Scientist: The target is an SDR family oxidoreductase from Streptomycetaceae: MWYSVQRTLSESLGDLNPVAVVTGASRGLGNSLGHAFQERGFTAVGAARSTSPCAGSALEHYSSLDVGDEQAVQSFADQVVDRFGRIDVWVNNAAVVDIFGVADGSSERWSQLISVNVLGVVHGCQAFARHVRGRPGPGVLVNLTAGSAKGARRGWGGYAATKAAVERITEAVAAEEQPAGLTAFSFSPGAMDTDMQRSLCDLPSDVFPDVHLFRERAGRGEIPSPGSVAGKLVEQAIEKLRADSGRVPL

The starting design is a 63-residue minibinder: MSLRYENPAFSDAEIAVAQAVLEYVFEYGNDEDDRDAYRLTDAYREGDREGFREALSRLLSRQ

Folding the sequences together gives this model.
């Protein structure tokens, strides 16, 4: 009797949904990722610096987070685990852009890129790896990159260097944490037709009078939507999560 | 991708469009686009609304 009651309560209160964390989720691809996880039955928890996600966001859970702050990232991960029981997928999507010649960028501008794009990814990797080590079952870590085949064009060197660093960090984490059941991979979204059409509609008419011409070109569907790209990433993460869970007999 | 600094000189819509254009320029931009992307991020950091609009307008009109 007691055993049956305990099992019933656990099943009623236990992990009904897997949990995904997405950083940089206030807008753009990060917001689309959160939505794509929710559509697939995940509890998605978005995080970004802004106090709220963009207008029209369908995210059910959101926290303000600066990924450059190591303790803030760890505290955020602990709060998600406390509230939802575990984290199954962690997506490091937060990144900043700045454009300057290598010789012309101040230490401050370089430090801003590195703090968010490199250390922000490291902080997420640390928090999630610690969690996966401390609980049974697999975890999937995804780090957003920009394709290494692009190389660095004039002015993009700092941004591109941070993304190359993320690729090496991801490879290291994958090798180090695989024994604990953590699968890590990088994902390059490529070019996307982000929420540009919606954002252009919100511009004051005095900023871009010819916005209708731009909408016509974007509307021809020549670039993958953020929803399509988000779907690809989420499906890859789910496939890897299921593959690792396949070690448990059905 | 985001512009790091919150800058009250710019609306959320202006920031969102600038970020989307910078993502496009990174993947597909030519040298002229790269120069305007530089100007755009520099103007944003300095709070230069005129420079921001000029750079964004040139980028949008070429795409």

Where does it sit?

Colleague: Its N-terminal loop pairs backbone to backbone with target A95 and V97. Its first helix sets V25 and F26 against target W156, its second runs past target R153, I99, D98 and R109, and its third reaches target F214. All the structures and binding changes here are computed predictions, not laboratory measurements.

Scientist: Take that design as the reference, to be replaced whenever a mutant outranks it. Binder Y38, in helix 2, rests against target I99 and F100. Is the Y38R mutant predicted to be a poorer binder?

Colleague: No, a better one, and it becomes the reference. The arginine still lies against I99 and forms a salt bridge with target D104, while binder D42 gains one with target R109. Arginine probably suits this spot because its stem covers a nonpolar residue while its tip reaches an acid.

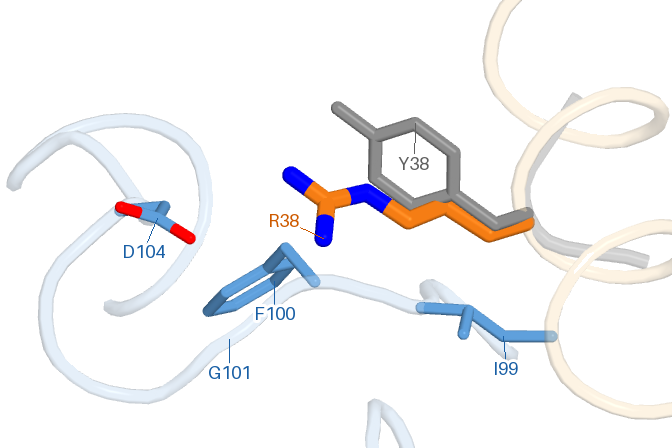
Y38R beside target I99, F100 and D104, with the old side chain gray, the new one orange and target residues blue. The close-ups each come from a single predicted structure, whose polar contacts are dashed; the text follows the consensus of the predictions, so the two can differ.

Scientist: Binder E23, in helix 1, only grazes target M192 and T194. Would E23I be a gain or a loss for binding?

Colleague: Neither one, by the prediction, so the reference stands. Isoleucine just brushes target G190, and binder F26 picks up target A160. Neither side chain at position 23 seems engaged enough to matter much.

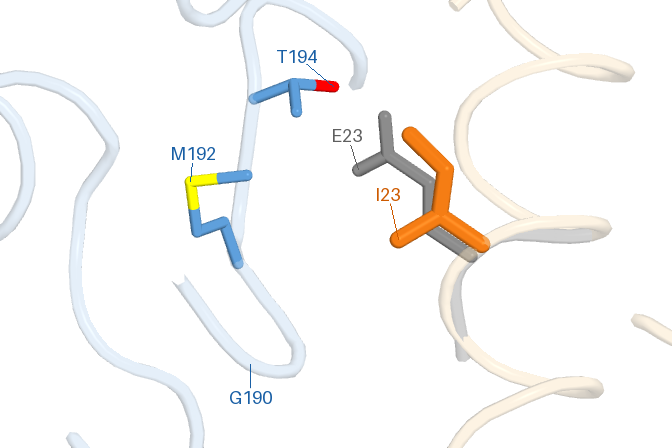
E23I near target G190, M192 and T194.

Scientist: Binder R45, in helix 2, forms a salt bridge with target D98 but also leans on the like-charged target R109. Choose one label for R45Q: beneficial, detrimental, or neutral.

Colleague: Neutral, as modelled, and R45 stays. Glutamine hydrogen-bonds to D98 and still touches R109, so giving up an attraction and a repulsion together may even out. Elsewhere, binder R38 and T41 add contacts with target D104 and D98 respectively, while binder Y5 loses a hydrogen bond to target Q112 and binder D12 its salt bridge to target R27.

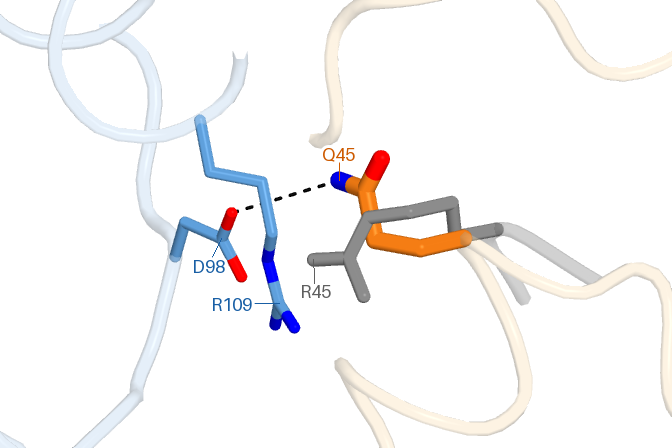
R45Q beside target D98 and R109.

Scientist: Binder L60, in helix 3, sits against target F214. Is binding gained or reduced with L60F?

Colleague: Neither; predicted binding is about the same, and leucine stays. The ring reaches target M196, L200 and F208 as well as F214. That looks like a good hydrophobic match, so the contacts don't explain why it brings no benefit.

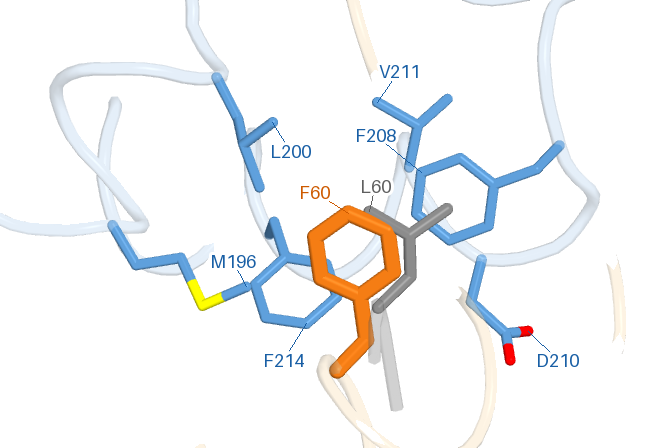
L60F among target M196, L200, F208 and F214.

Scientist: Binder R35, in helix 2, lies close to another positive charge, target R154. Tell me plainly whether R35W helps or harms binding.

Colleague: It harms predicted binding and is dropped. Tryptophan finds no stable contact with the target, though binder R4 now touches target R49 and binder L60 touches target D210. Removing a repulsion would ordinarily help, and the contacts don't account for the loss. Possibly a large aromatic ring without a partner suits this position poorly.

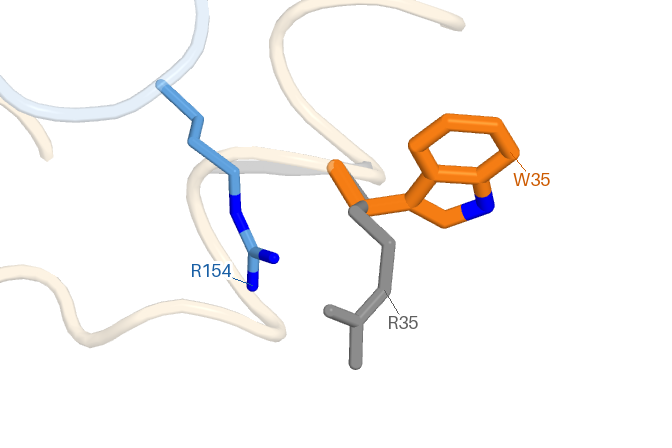
R35W with target R154.

Scientist: Back to binder L60 and its contact with target F214. Predict the consequence of L60S for target engagement.

Colleague: Probably no change in engagement, so the reference holds. Serine only skims target D210, L213 and F214. Since a larger ring and a small polar group both fare like leucine, this side chain appears to contribute little.

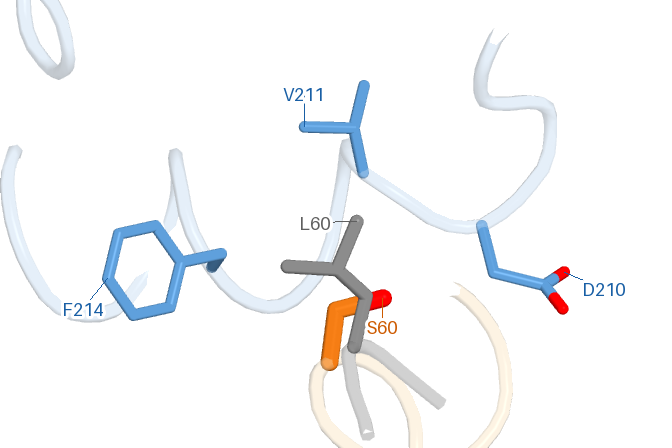
L60S near target D210, V211 and F214.

Scientist: Now two binder positions together: R45, beside target D98 and R109, and L60, on target F214. Is the R45K/L60F mutant expected to be a poorer binder than the reference?

Colleague: Yes, a poorer one, and neither mutation is kept. F60 meets target F208 and F214. K45 loses the D98 salt bridge but remains near R109. Binder R4 also gains contact with target R49, and binder D12 loses its bridge to target R27.

L60F alone is neutral, so suspicion falls on the lysine or on the combination. Unlike glutamine, lysine may keep the repulsion while giving up the attraction.

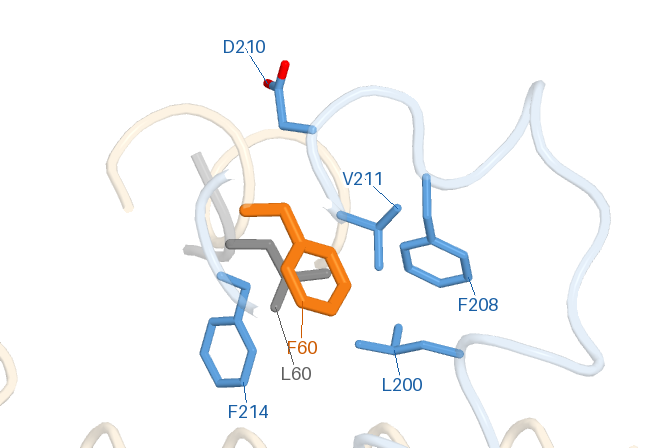
The L60F mutation of R45K/L60F, near target L200, F208 and F214.

Scientist: Binder T41, in helix 2, touches target I99. Would T41V be a gain or a loss?

Colleague: A predicted gain, making Y38R/T41V the reference. Valine fits against both I99 and target D98. It has nearly threonine's shape, with a methyl in place of the hydroxyl, which probably makes it a better neighbor for the nonpolar I99.

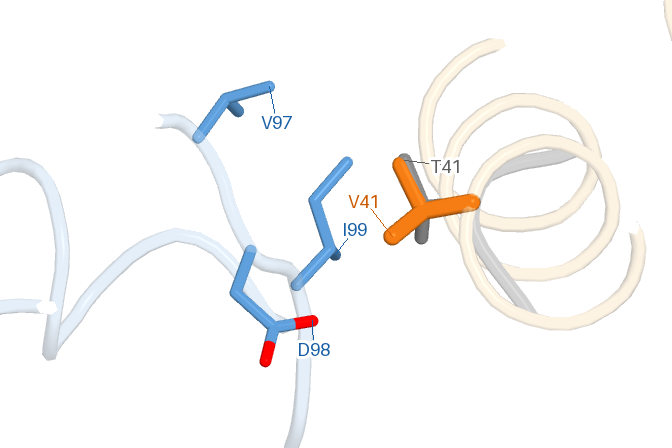
T41V beside target V97, D98 and I99.

Scientist: Binder Y28, in helix 1, rests on target A191. Is Y28F beneficial, detrimental, or neutral?

Colleague: Neutral in the prediction, so tyrosine stays. Phenylalanine keeps A191 and adds target D193. Binder Y5 gains contact with target Q112, while binder A13 and Y24 lose target L203 and I223 respectively. The hydroxyl seems dispensable.

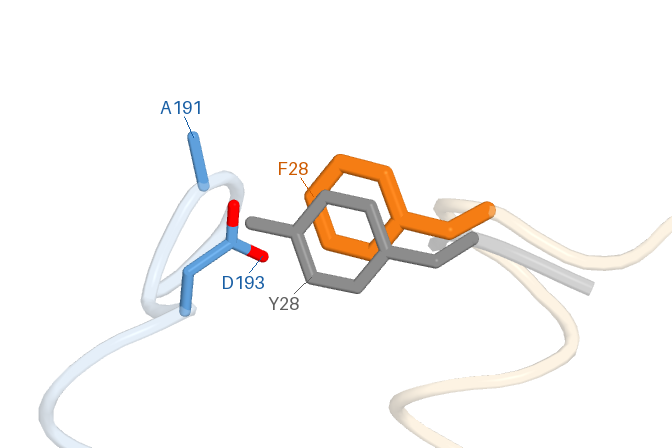
Y28F beside target A191 and D193.

Scientist: Binder Y5, in the N-terminal loop, makes only glancing contact with target R49. Is binding gained or reduced with Y5S?

Colleague: Neither; computed binding is essentially unchanged, and the mutation isn't kept. Serine is just as loosely associated with R49, which suggests the ring does little for this reference.

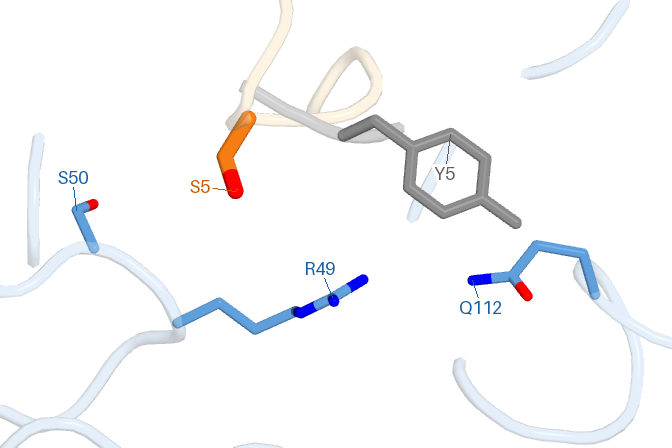
Y5S near target R49, S50 and Q112.

Scientist: Binder E23 lies at the fringe of target A191, M192 and T194. Binder D34, in helix 2, sits against target R153, forms a salt bridge with it and hydrogen-bonds to target W156. Does E23T/D34I help or harm?

Colleague: It harms predicted binding severely, and the reference stands. T23 hardly reaches M192. I34 lies against target R154 and W156, but the salt bridge and hydrogen bond are gone, and binder V25 and F26 lose their backbone hydrogen bonds to R153. Farther away, binder R4 settles against target Q112 and binder A13 leaves target L203.

D34I is the likelier cause, since aspartate may hold R153 in position for the binder's backbone, and position 23 tolerates isoleucine. Neither mutation appears alone, though, so that remains an inference.

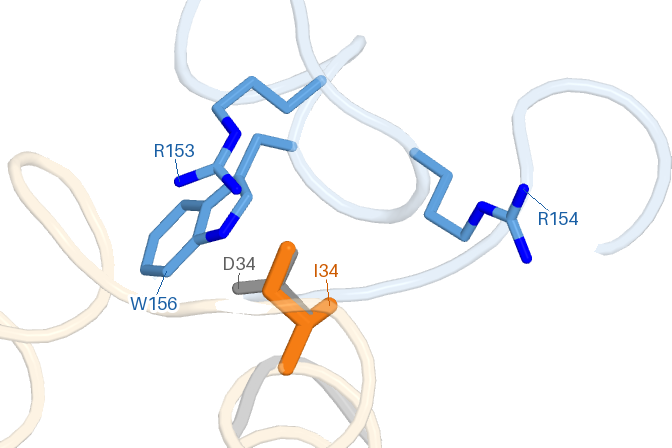
The D34I mutation of E23T/D34I, beside target R153, R154 and W156.

Scientist: Binder V25, in helix 1, presses against target W156, and its backbone hydrogen-bonds to target R153. What do you predict for engagement with V25D?

Colleague: Probably far weaker engagement, so valine stays. The mutant can't be placed reliably on the target, which leaves no new contacts to describe. A plausible reason is the cost of stripping water from a charged group to fit it where valine meets the tryptophan ring.

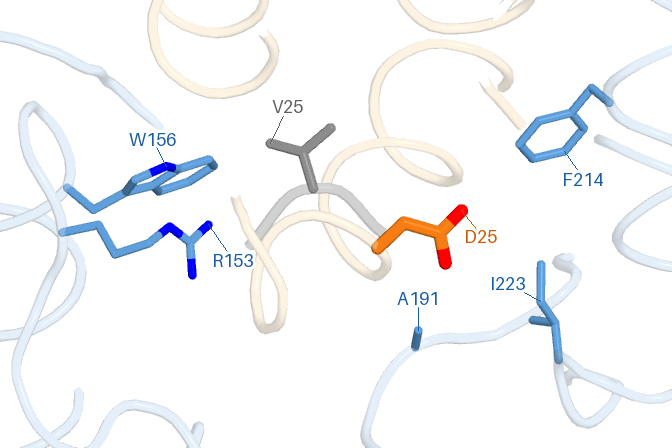
V25D laid onto the reference's pose, with target R153, W156, A191, F214 and I223.

Scientist: Binder R45 still pairs with target D98 and lies against target R109. Is the R45L mutant predicted to be a poorer binder?

Colleague: No, an equivalent one, and R45 is retained. Leucine scarcely reaches either residue. Binder R4 gains packing against target Q112, and binder A13 loses it with target L203. As with glutamine, losing the salt bridge may be offset by losing the repulsion.

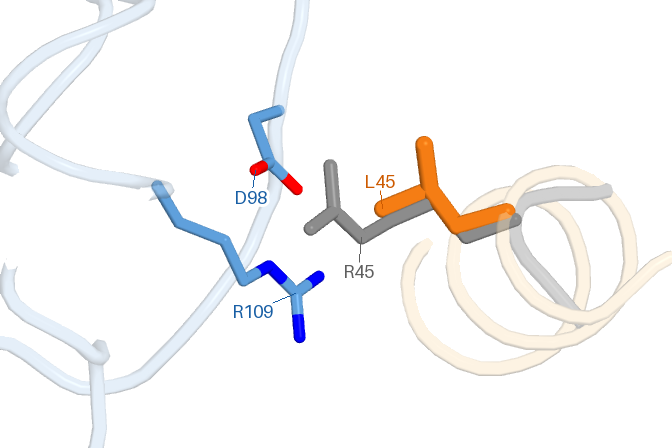
R45L near target D98 and R109.

Scientist: Binder R4, in the N-terminal loop, touches target V96, hydrogen-bonds to target Q112 and sits near the positive target R49. Would R4V be a gain or a loss?

Colleague: A gain, as modelled, and the reference becomes R4V/Y38R/T41V. Valine nestles against V96 and Q112. Binder Y24 gains target F214, although binder D12 loses its bridge to target R27 and binder A13 its contact with target L203. Relief from the repulsion with R49, with packing preserved, probably outweighs the lost hydrogen bond.

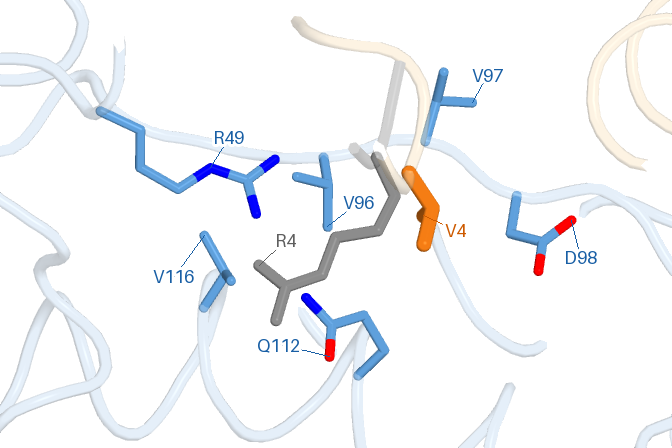
R4V among target R49, V96 and Q112.

Scientist: Binder V4 now lies against target V96 and Q112, while binder Q19, in helix 1, only brushes target R27. Choose one label for V4P/Q19E: beneficial, detrimental, or neutral.

Colleague: Beneficial, by the prediction, and both mutations are kept. E19 forms a salt bridge with R27, while P4 makes only light contact with target V96, V97 and Q112. The new charge pair may supply the gain, and proline may stiffen the loop, but their contributions can't be separated.

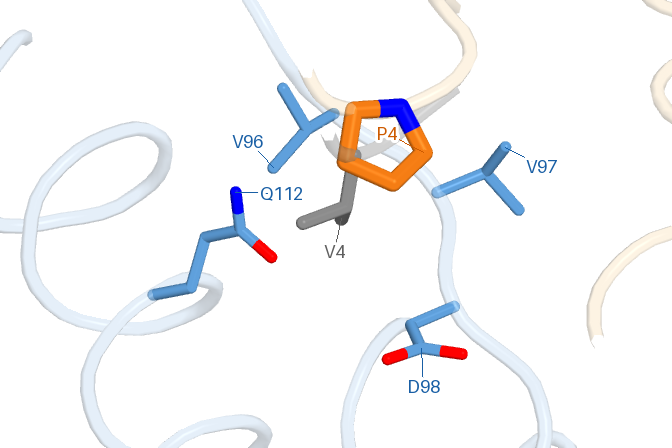
The V4P mutation of V4P/Q19E, near target V96, V97 and Q112.

Scientist: Which design ranks highest overall?

Colleague: The one carrying R4P/Q19E/Y38R/T41V relative to the start. It is predicted to bind far better than the starting design, with a confidently modelled interface.

Its sequence is: MSLPYENPAFSDAEIAVAEAVLEYVFEYGNDEDDRDARRLVDAYREGDREGFREALSRLLSRQ

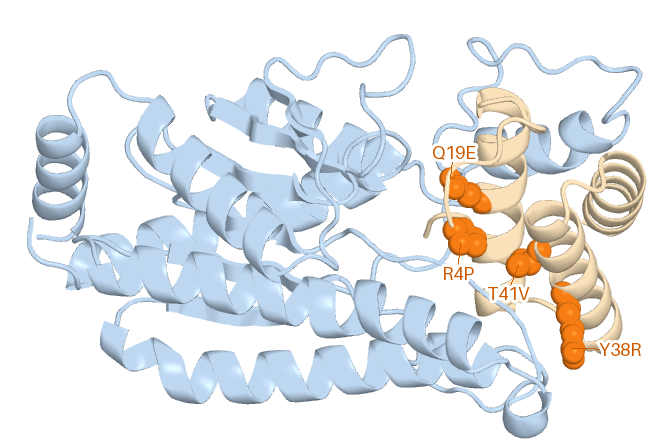
The final complex, with the target pale blue, the binder pale orange and the R4P/Q19E/Y38R/T41V side chains as orange spheres.

Scientist: So what does this target want from a binder?

Colleague: The predictions favor preserving the cluster around target R153 and W156. That means nonpolar binder V25 against the tryptophan, aromatic F26 beside it, and acidic D34 bonded to both target residues. The largest predicted losses come from mutants that alter this cluster. Binder F26 is never varied, nor are M1 and S2 along target V97, so the case for those rests on contacts alone.

Around that core, they favor complementary charges: binder R38 with target D104, binder D42 with target R109 and, less certainly, binder E19 with target R27. They also favor compact nonpolar residues, with valine at binder position 41 against target I99, and valine at position 4, or proline when accompanied by E19.

They argue against a charge like aspartate at binder position 25, tryptophan at 35, and probably both removing the acid at 34 and leaving an uncompensated positive charge near target R49 or R109. The single mutations at binder positions 5, 23, 28, 45 and 60 leave predicted binding about the same, even where they add contacts.